# A nanobody at the phenylalanine loop of a BrnT toxin

A phenylalanine in a loop of the target, a BrnT family toxin from Alphaproteobacteria, sits at the centre of this binding site. Side chains from all three CDRs of the starting nanobody, and from its framework, gather around that one ring.

Target sequence: MAAKFEWDCEKARLNFRKHGVTLEAACDAVLDPFRVERIDDRFDYGEERLQIIGANSEDLLFVVTIAHAEDHYRIISARRANRKERAEYRGES

Starting nanobody: QLQLVESGGGLVQAGGSMRLSCAASRNTAGFMMGWHRQAPGKQRELVAKIYGGNTYYADSVKGRFTISRDNTKNTVYLQMNSLKVEDTAVYYCAALDLDTYQDYWGQGTQVTVSS

The two are predicted to dock like this:
Amino acid sequence: MAAKFEWDCEKARLNFRKHGVTLEAACDAVLDPFRVERIDDRFDYGEERLQIIGANSEDLLFVVTIAHAEDHYRIISARRANRKERAEYRGES
Amino acid sequence: QLQLVESGGGLVQAGGSMRLSCAASRNTAGFMMGWHRQAPGKQRELVAKIYGGNTYYADSVKGRFTISRDNTKNTVYLQMNSLKVEDTAVYYCAALDLDTYQDYWGQGTQVTVSS
């Protein structure tokens, strides 16, 4: 069963302008078997959002997503992982 | 090209212990090594990973499972203690090359925990 991804097209365009990362490229990071996941509690979003640090075929990404079901994700934003997030992915935090 | 071969699985009673081994075909310096599992009808999940001297464990196994590696034997281990029926799964060894982000997978070994 293949994972399904969705996102708002205008937010994807703004995310690319801001971060240089397409939301298409983030899909593999969300499915990275070695990924780090945690609850995104920076705000009261009115919904549960997850922060994912995961690899695609090129780099480590930091991705914010909503898991609608085990195989169904809405991608909110994506960017390259910063130094702390890369260390967290490697188990150094 | 990296090849991974798991061994050590089998049948064990709840509360028992079991040690899994993962032999790599070459040196795994620069790789993040991990154990994953897939129970029937469930998605595969990360159980433990190790890179350098740093380890990570899923909450469901913390305090019961220990990942370790012996670089002189190119082998990664998973020591599983206080086993529960819900630990029943096929266990997979995996490696992630942190330079290329290519991953490699073993064939899996069955662990069955009976009550």
């Amino acid at each position: 069963m293949a994972a399904k991804f969705e996102w708002d097209c205008e937010k994807a365009r703004l995310n690319f302008r801001k971060h240089g990362v397409t939301l298409e490229a983030a899909c593999d990071a969300v499915l990275d078997p070695f990924r780090v996941e945690r609850i995104d509690d920076r705000f009261d979003y009115g919904e549960e959002r997850l922060q994912i640090i995961g690899a695609n075929s090129e780099d480590l990404l930091f991705v914010v997503t909503i898991a609608h079901a085990e195989d169904h994700y809405r991608i909110i934003s994506a960017r390259r992982a910063n130094r702390k997030e890369r260390a967290e992915y490697r188990g150094e935090s | 090209q990296l090849q991974l071969v798991e061994s050590g699985g089998g049948l064990v009673q709840a509360g028992g212990s079991m040690r899994l081994s993962c032999a790599a075909s070459r040196n795994t310096a620069g790789f993040m090594m991990g154990w994953h599992r897939q129970a029937p009808g469930k998605q595969r999940e990360l159980v433990a990973k190790i890179y350098g001297g740093n380890t990570y464990y899923a909450d469901s196994v913390k305090g019961r499972f220990t990942i370790s590696r012996d670089n002189t034997k190119n082998t990664v281990y998973l020591q599983m203690n206080s086993l529960k029926v819900e630990d029943t799964a096929v266990y997979y060894c995996a490696a992630l090359d942190l330079d290329t982000y290519q991953d490699y997978w073993g064939q899996g070994t069955q662990v069955t925990v009976s009550s």

That residue is the target's Phe34. Asp32 and Pro33 share its loop, a nearby helix presents Tyr89 and Arg90, and another patch runs from Ala55 to Leu60. Numbering is sequential along each chain and follows no antibody scheme.

Every structure and binding effect here is computed rather than measured. Each mutant is built on, and compared with, the best design so far, called the incumbent.

## CDR3 and the target's Ala55 to Leu60 patch

Q: True or false: the Y101V mutant and the starting design are predicted to bind about equally?

A: False; the mutant is predicted to bind worse. The binder's Tyr101, in CDR3, lies against the target's Ala55, Ser57, Glu58, Asp59 and Leu60. Valine may be too short to cover this patch, though the mutant yields no reliable structure to check.

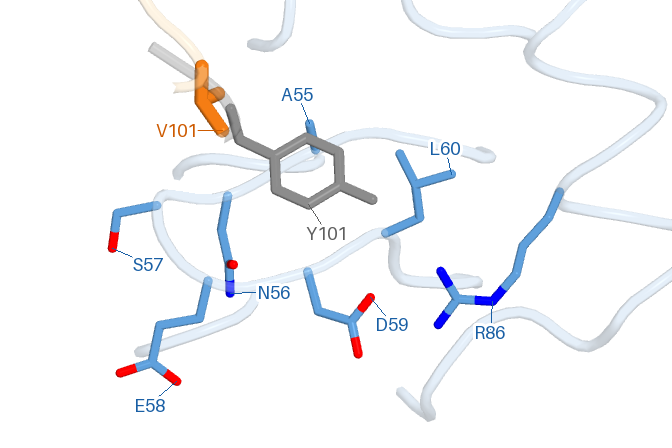
Y101V beside the target's Ala55 to Leu60 and Arg86, with the old side chain gray, the new one orange and target residues blue. These views use one predicted model apiece and draw its polar contacts as dashes; only those that persist from model to model count as bonds in the text.

Q: What is the predicted impact of M32W with Y101M on binding strength?

A: It falls sharply. The binder's Met32, in CDR1, touches the target's Phe34, Tyr89 and Arg90. Tryptophan might crowd them just as position 101 loses its ring, but the mutant cannot be placed with confidence, and neither mutation can be blamed alone.

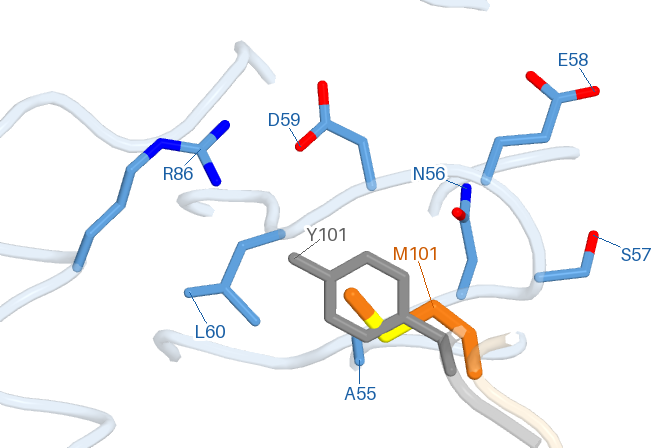
Y101M with the target's Ala55 to Leu60 and Arg86.

## Around the target's Phe34 and Tyr89

Q: If K49F is made, should we expect a stronger or weaker binder?

A: Much weaker, by prediction. The binder's Lys49, in CDR2, rests on the target's Phe34 and hydrogen bonds to the backbone of both Phe34 and Tyr89. The mutant's position is uncertain, but a phenyl ring cannot donate those bonds, which probably matters.

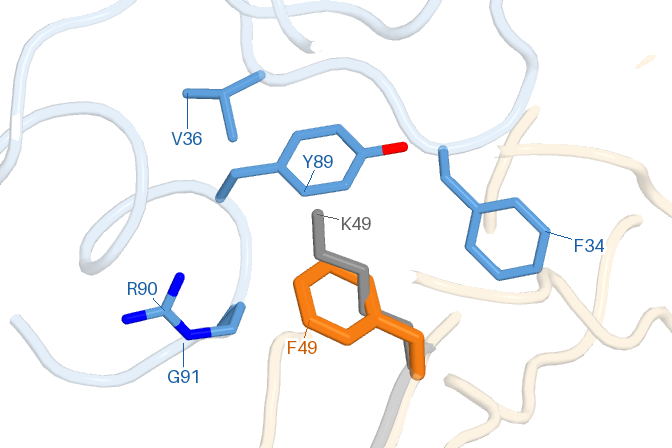
K49F, laid onto the earlier design's pose, near the target's Phe34, Val36 and Tyr89.

Q: Does M32L help or hurt predicted binding?

A: It helps, and this mutant becomes the incumbent. The binder's Leu32 keeps methionine's contacts with the target's Phe34 and Tyr89 and gives up Arg90. A compact, less flexible side chain may fit the two rings better, although the contacts alone do not explain the gain.

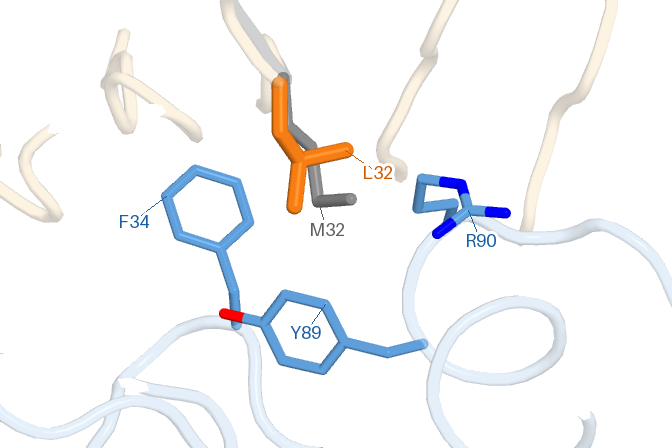
M32L with the target's Phe34, Tyr89 and Arg90.

## The target's Asp32 and the nearby helix

Q: The claim is that L96K leaves predicted binding about the same. True or false?

A: False; predicted binding improves, and L96K is carried forward. The binder's Leu96, in CDR3, sits against the target's Phe34 and Tyr89. Lysine keeps both, reaches Ala55 and forms a salt bridge with Asp32. Its hydrocarbon stem seems to do leucine's job while its tip pairs with the acid. The binder's Asp103 now also lies near that acid, a possible repulsion.

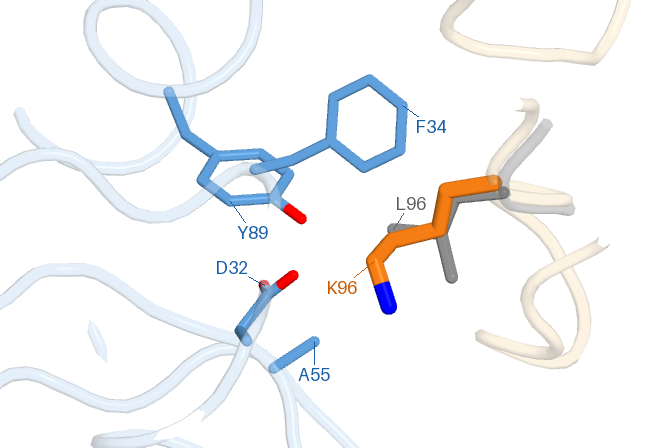
L96K with the target's Asp32, Phe34, Ala55 and Tyr89.

Q: How do Y56T and L98M together affect computed binding strength?

A: It increases, and both join the incumbent. In CDR2, the binder's Tyr56 has no consistent contact, while Thr56 grazes the target's Gly91. In CDR3, Leu98 leans on the target's Arg90, while Met98 meets Tyr89, a plausible partner for a flexible, sulfur-bearing chain. The binder's Asp103 also gains the target's Pro33, and its Lys96 leaves Tyr89. The credit cannot be divided between the mutations.

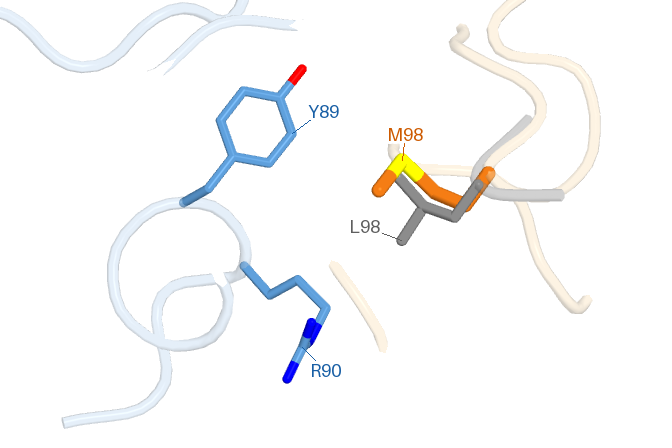
L98M with the target's Tyr89 and Arg90.

Q: With K96R, is the modelled binder stronger or weaker?

A: Weaker, so lysine stays. The binder's Arg96 retains the salt bridge to the target's Asp32 and the contact with Phe34, and adds a hydrogen bond to Tyr89. It loses Ala55, however, and the binder's Asp103 parts from the target's Asp32 and Pro33. Positive charge is apparently not enough, and arginine's broad tip may fit less well.

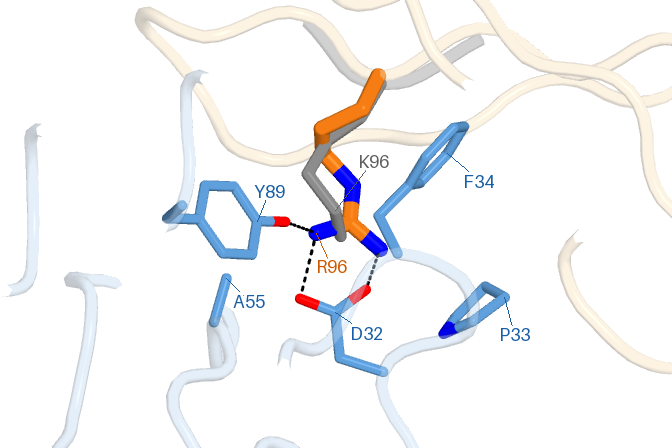
K96R with the target's Asp32, Pro33, Phe34, Ala55 and Tyr89.

## CDR3 around the target's Ala55

Q: In deciding what to keep, should we expect Y101L to bind worse than the incumbent?

A: No, it is predicted to bind about the same, and the incumbent stays. The binder's Leu101 covers the target's Ala55, Ser57, Glu58 and Asp59, missing only Leu60. Elsewhere, the binder's Lys96 regains the target's Tyr89 and its Asp103 loses Pro33. An aromatic ring seems dispensable at position 101.

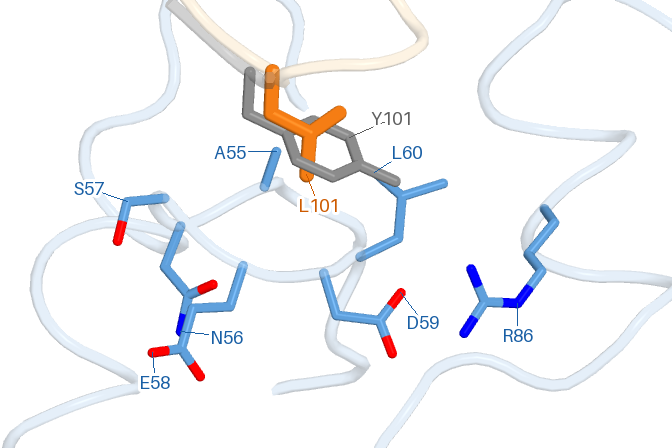
Y101L with the target's Ala55 to Leu60 and Arg86.

Q: Does pairing K96I with Y101L help or hurt?

A: It hurts predicted binding. The binder's Ile96 touches only the target's Phe34, losing Ala55 and the Asp32 salt bridge, while Leu101 holds just Ala55 and Asp59. The binder's His36 loses its hydrogen bond to the target's Pro33 backbone, and its Asp103 leaves Asp32 and Pro33, though its Met98 gains Arg90. Since Y101L alone changes little, K96I is the likelier cause.

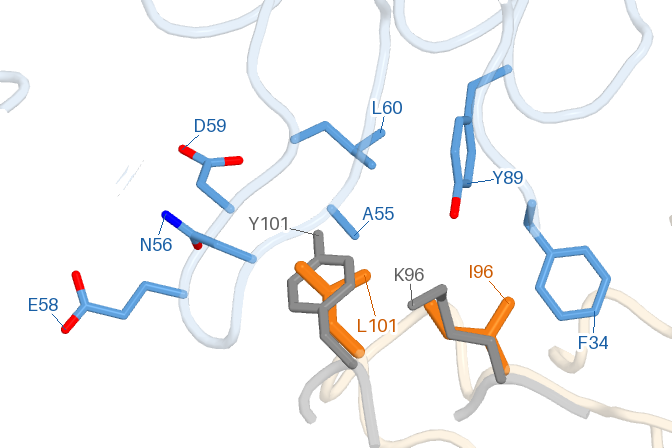
Y101L and K96I with target residues including Phe34, Ala55, Asp59 and Tyr89.

Q: True or false: on the current incumbent, Y101V leaves predicted binding about equal?

A: False; it is predicted to be worse. The binder's Val101 reaches only the target's Asn56 and Ser57, abandoning most of tyrosine's patch, and the binder's Lys96 loses the target's Ala55. Valine branches right beside the backbone and probably lacks leucine's reach.

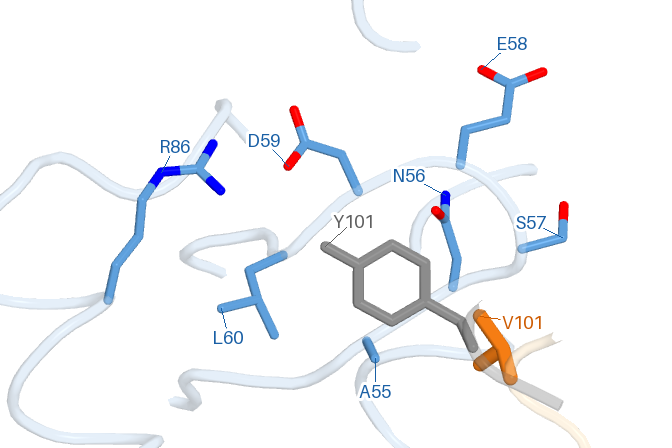
Y101V with the target's Ala55 to Leu60 and Arg86.

## The centre and rim of the interface

Q: What do G34K and M98E together do to predicted binding strength?

A: It drops greatly. The binder's Gly34, in CDR1, only brushes the target's Phe34, and its Met98 rests on Tyr89. The mutant gives no trustworthy structure. Lysine may not fit where glycine sits, and glutamate may be a poor neighbour for an aromatic ring, but their effects cannot be separated.

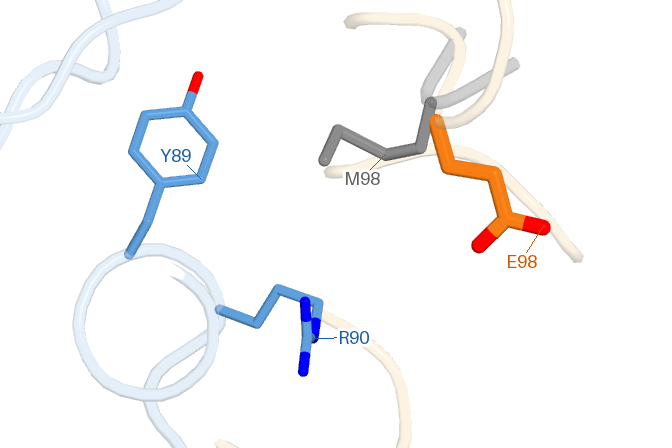
M98E, laid onto the earlier design's pose, with the target's Tyr89 and Arg90.

Q: Would Y101H make a stronger or weaker binder?

A: Neither; predicted binding is comparable, and tyrosine stays. The binder's His101 keeps the target's Ala55 and Asp59 and hydrogen bonds to the backbone of its Asn56. That bond may offset the lost contacts with Ser57, Glu58 and Leu60.

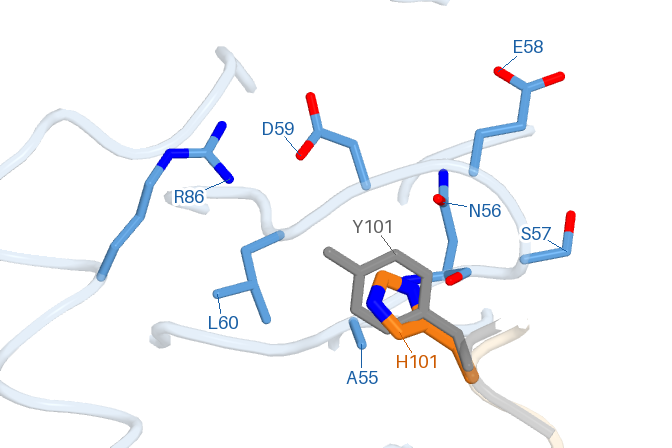
Y101H with the target's Ala55 to Leu60 and Arg86.

Q: Should the T56V mutant bind worse than the incumbent?

A: No, the prediction is about the same, and threonine stays. Either side chain at binder position 56 just skims the target's Gly91, suggesting that the hydroxyl contributes little. The binder's Asp103 loses the target's Pro33 at no evident cost.

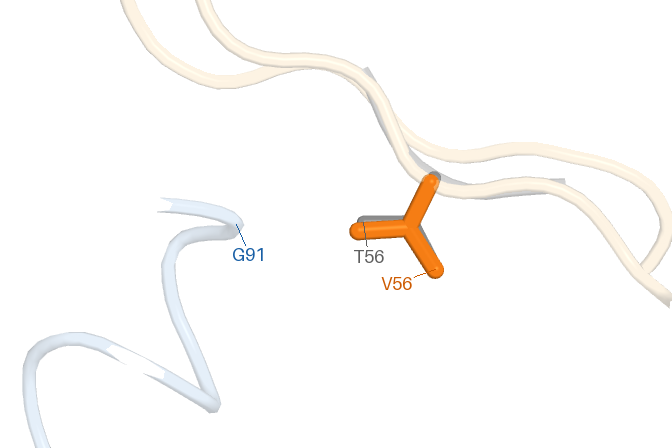
T56V with the target's Gly91.

## CDR2 and CDR3 against the target's loops

Q: Does K96L help or hurt in the model?

A: It hurts. Back at binder position 96, leucine contacts the target's Phe34 and Tyr89 but gives up Ala55 and the Asp32 salt bridge. The binder's Asp103 again leaves the target's Asp32 and Pro33. This supports the idea that lysine's mix of charge and shape suits the site.

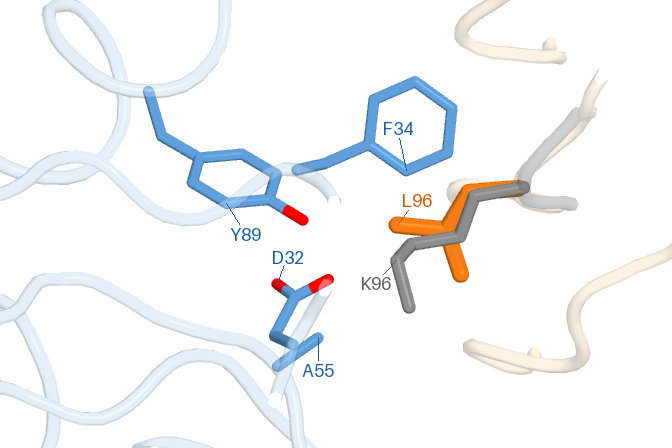
K96L with the target's Asp32, Phe34, Ala55 and Tyr89.

Q: Does T56L combined with Y101R help or hurt predicted binding?

A: It hurts badly. The binder's Thr56 hardly meets the target's Gly91, whereas its Tyr101 covers a broad patch. Arginine might look a good match for the target's Glu58 and Asp59, but no dependable structure emerges to explain the loss, and either mutation could be responsible.

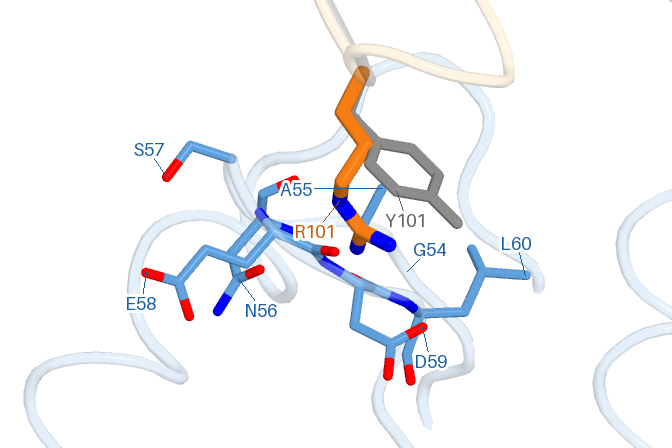
Y101R, laid onto the earlier design's pose, with the target's Gly54 to Leu60.

Q: True or false: the K49V mutant and the incumbent are expected to bind about equally?

A: False; the mutant is predicted to bind worse. The binder's Val49 still touches the target's Phe34, but lysine's hydrogen bonds to the Phe34 and Tyr89 backbone are gone. As with phenylalanine, a nonpolar side chain seems unable to replace them.

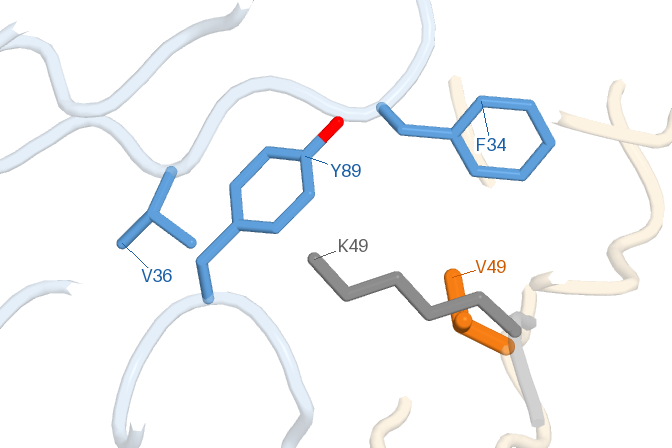
K49V with the target's Phe34, Val36 and Tyr89.

## The whole interface

The best design carries M32L, Y56T, L96K and L98M. It is predicted to bind far better than the start, and its interface is modelled with confidence.

Final nanobody: QLQLVESGGGLVQAGGSMRLSCAASRNTAGFLMGWHRQAPGKQRELVAKIYGGNTTYADSVKGRFTISRDNTKNTVYLQMNSLKVEDTAVYYCAAKDMDTYQDYWGQGTQVTVSS

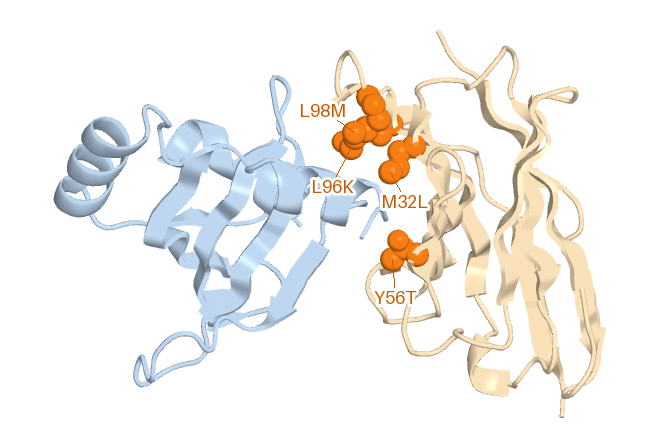
The final complex, with the target pale blue, the binder pale orange and side chains that differ from the start as orange spheres.

The predictions favor a binder that surrounds the target's Phe34 and Tyr89 with nonpolar surface and well-placed lysines. On the binder, Lys49 bonds to the target's backbone, Lys96 pairs with its Asp32, and leucine is preferred to methionine at position 32. The binder's His36, Leu46, Ala94 and Trp105 complete the cover over the target's Pro33 and Phe34. Binder Met98 and Thr56 are favored as a pair, with valine serving about equally at 56. Position 101 appears to need enough reach to meet the target's Ala55 and Asp59, which tyrosine, leucine and histidine all have.

The predictions argue against valine at binder position 101, phenylalanine or valine at 49, and arginine, leucine or probably isoleucine at 96. They also strongly disfavor M32W with Y101M, G34K with M98E, and T56L with Y101R, though those warnings apply only to the pairs.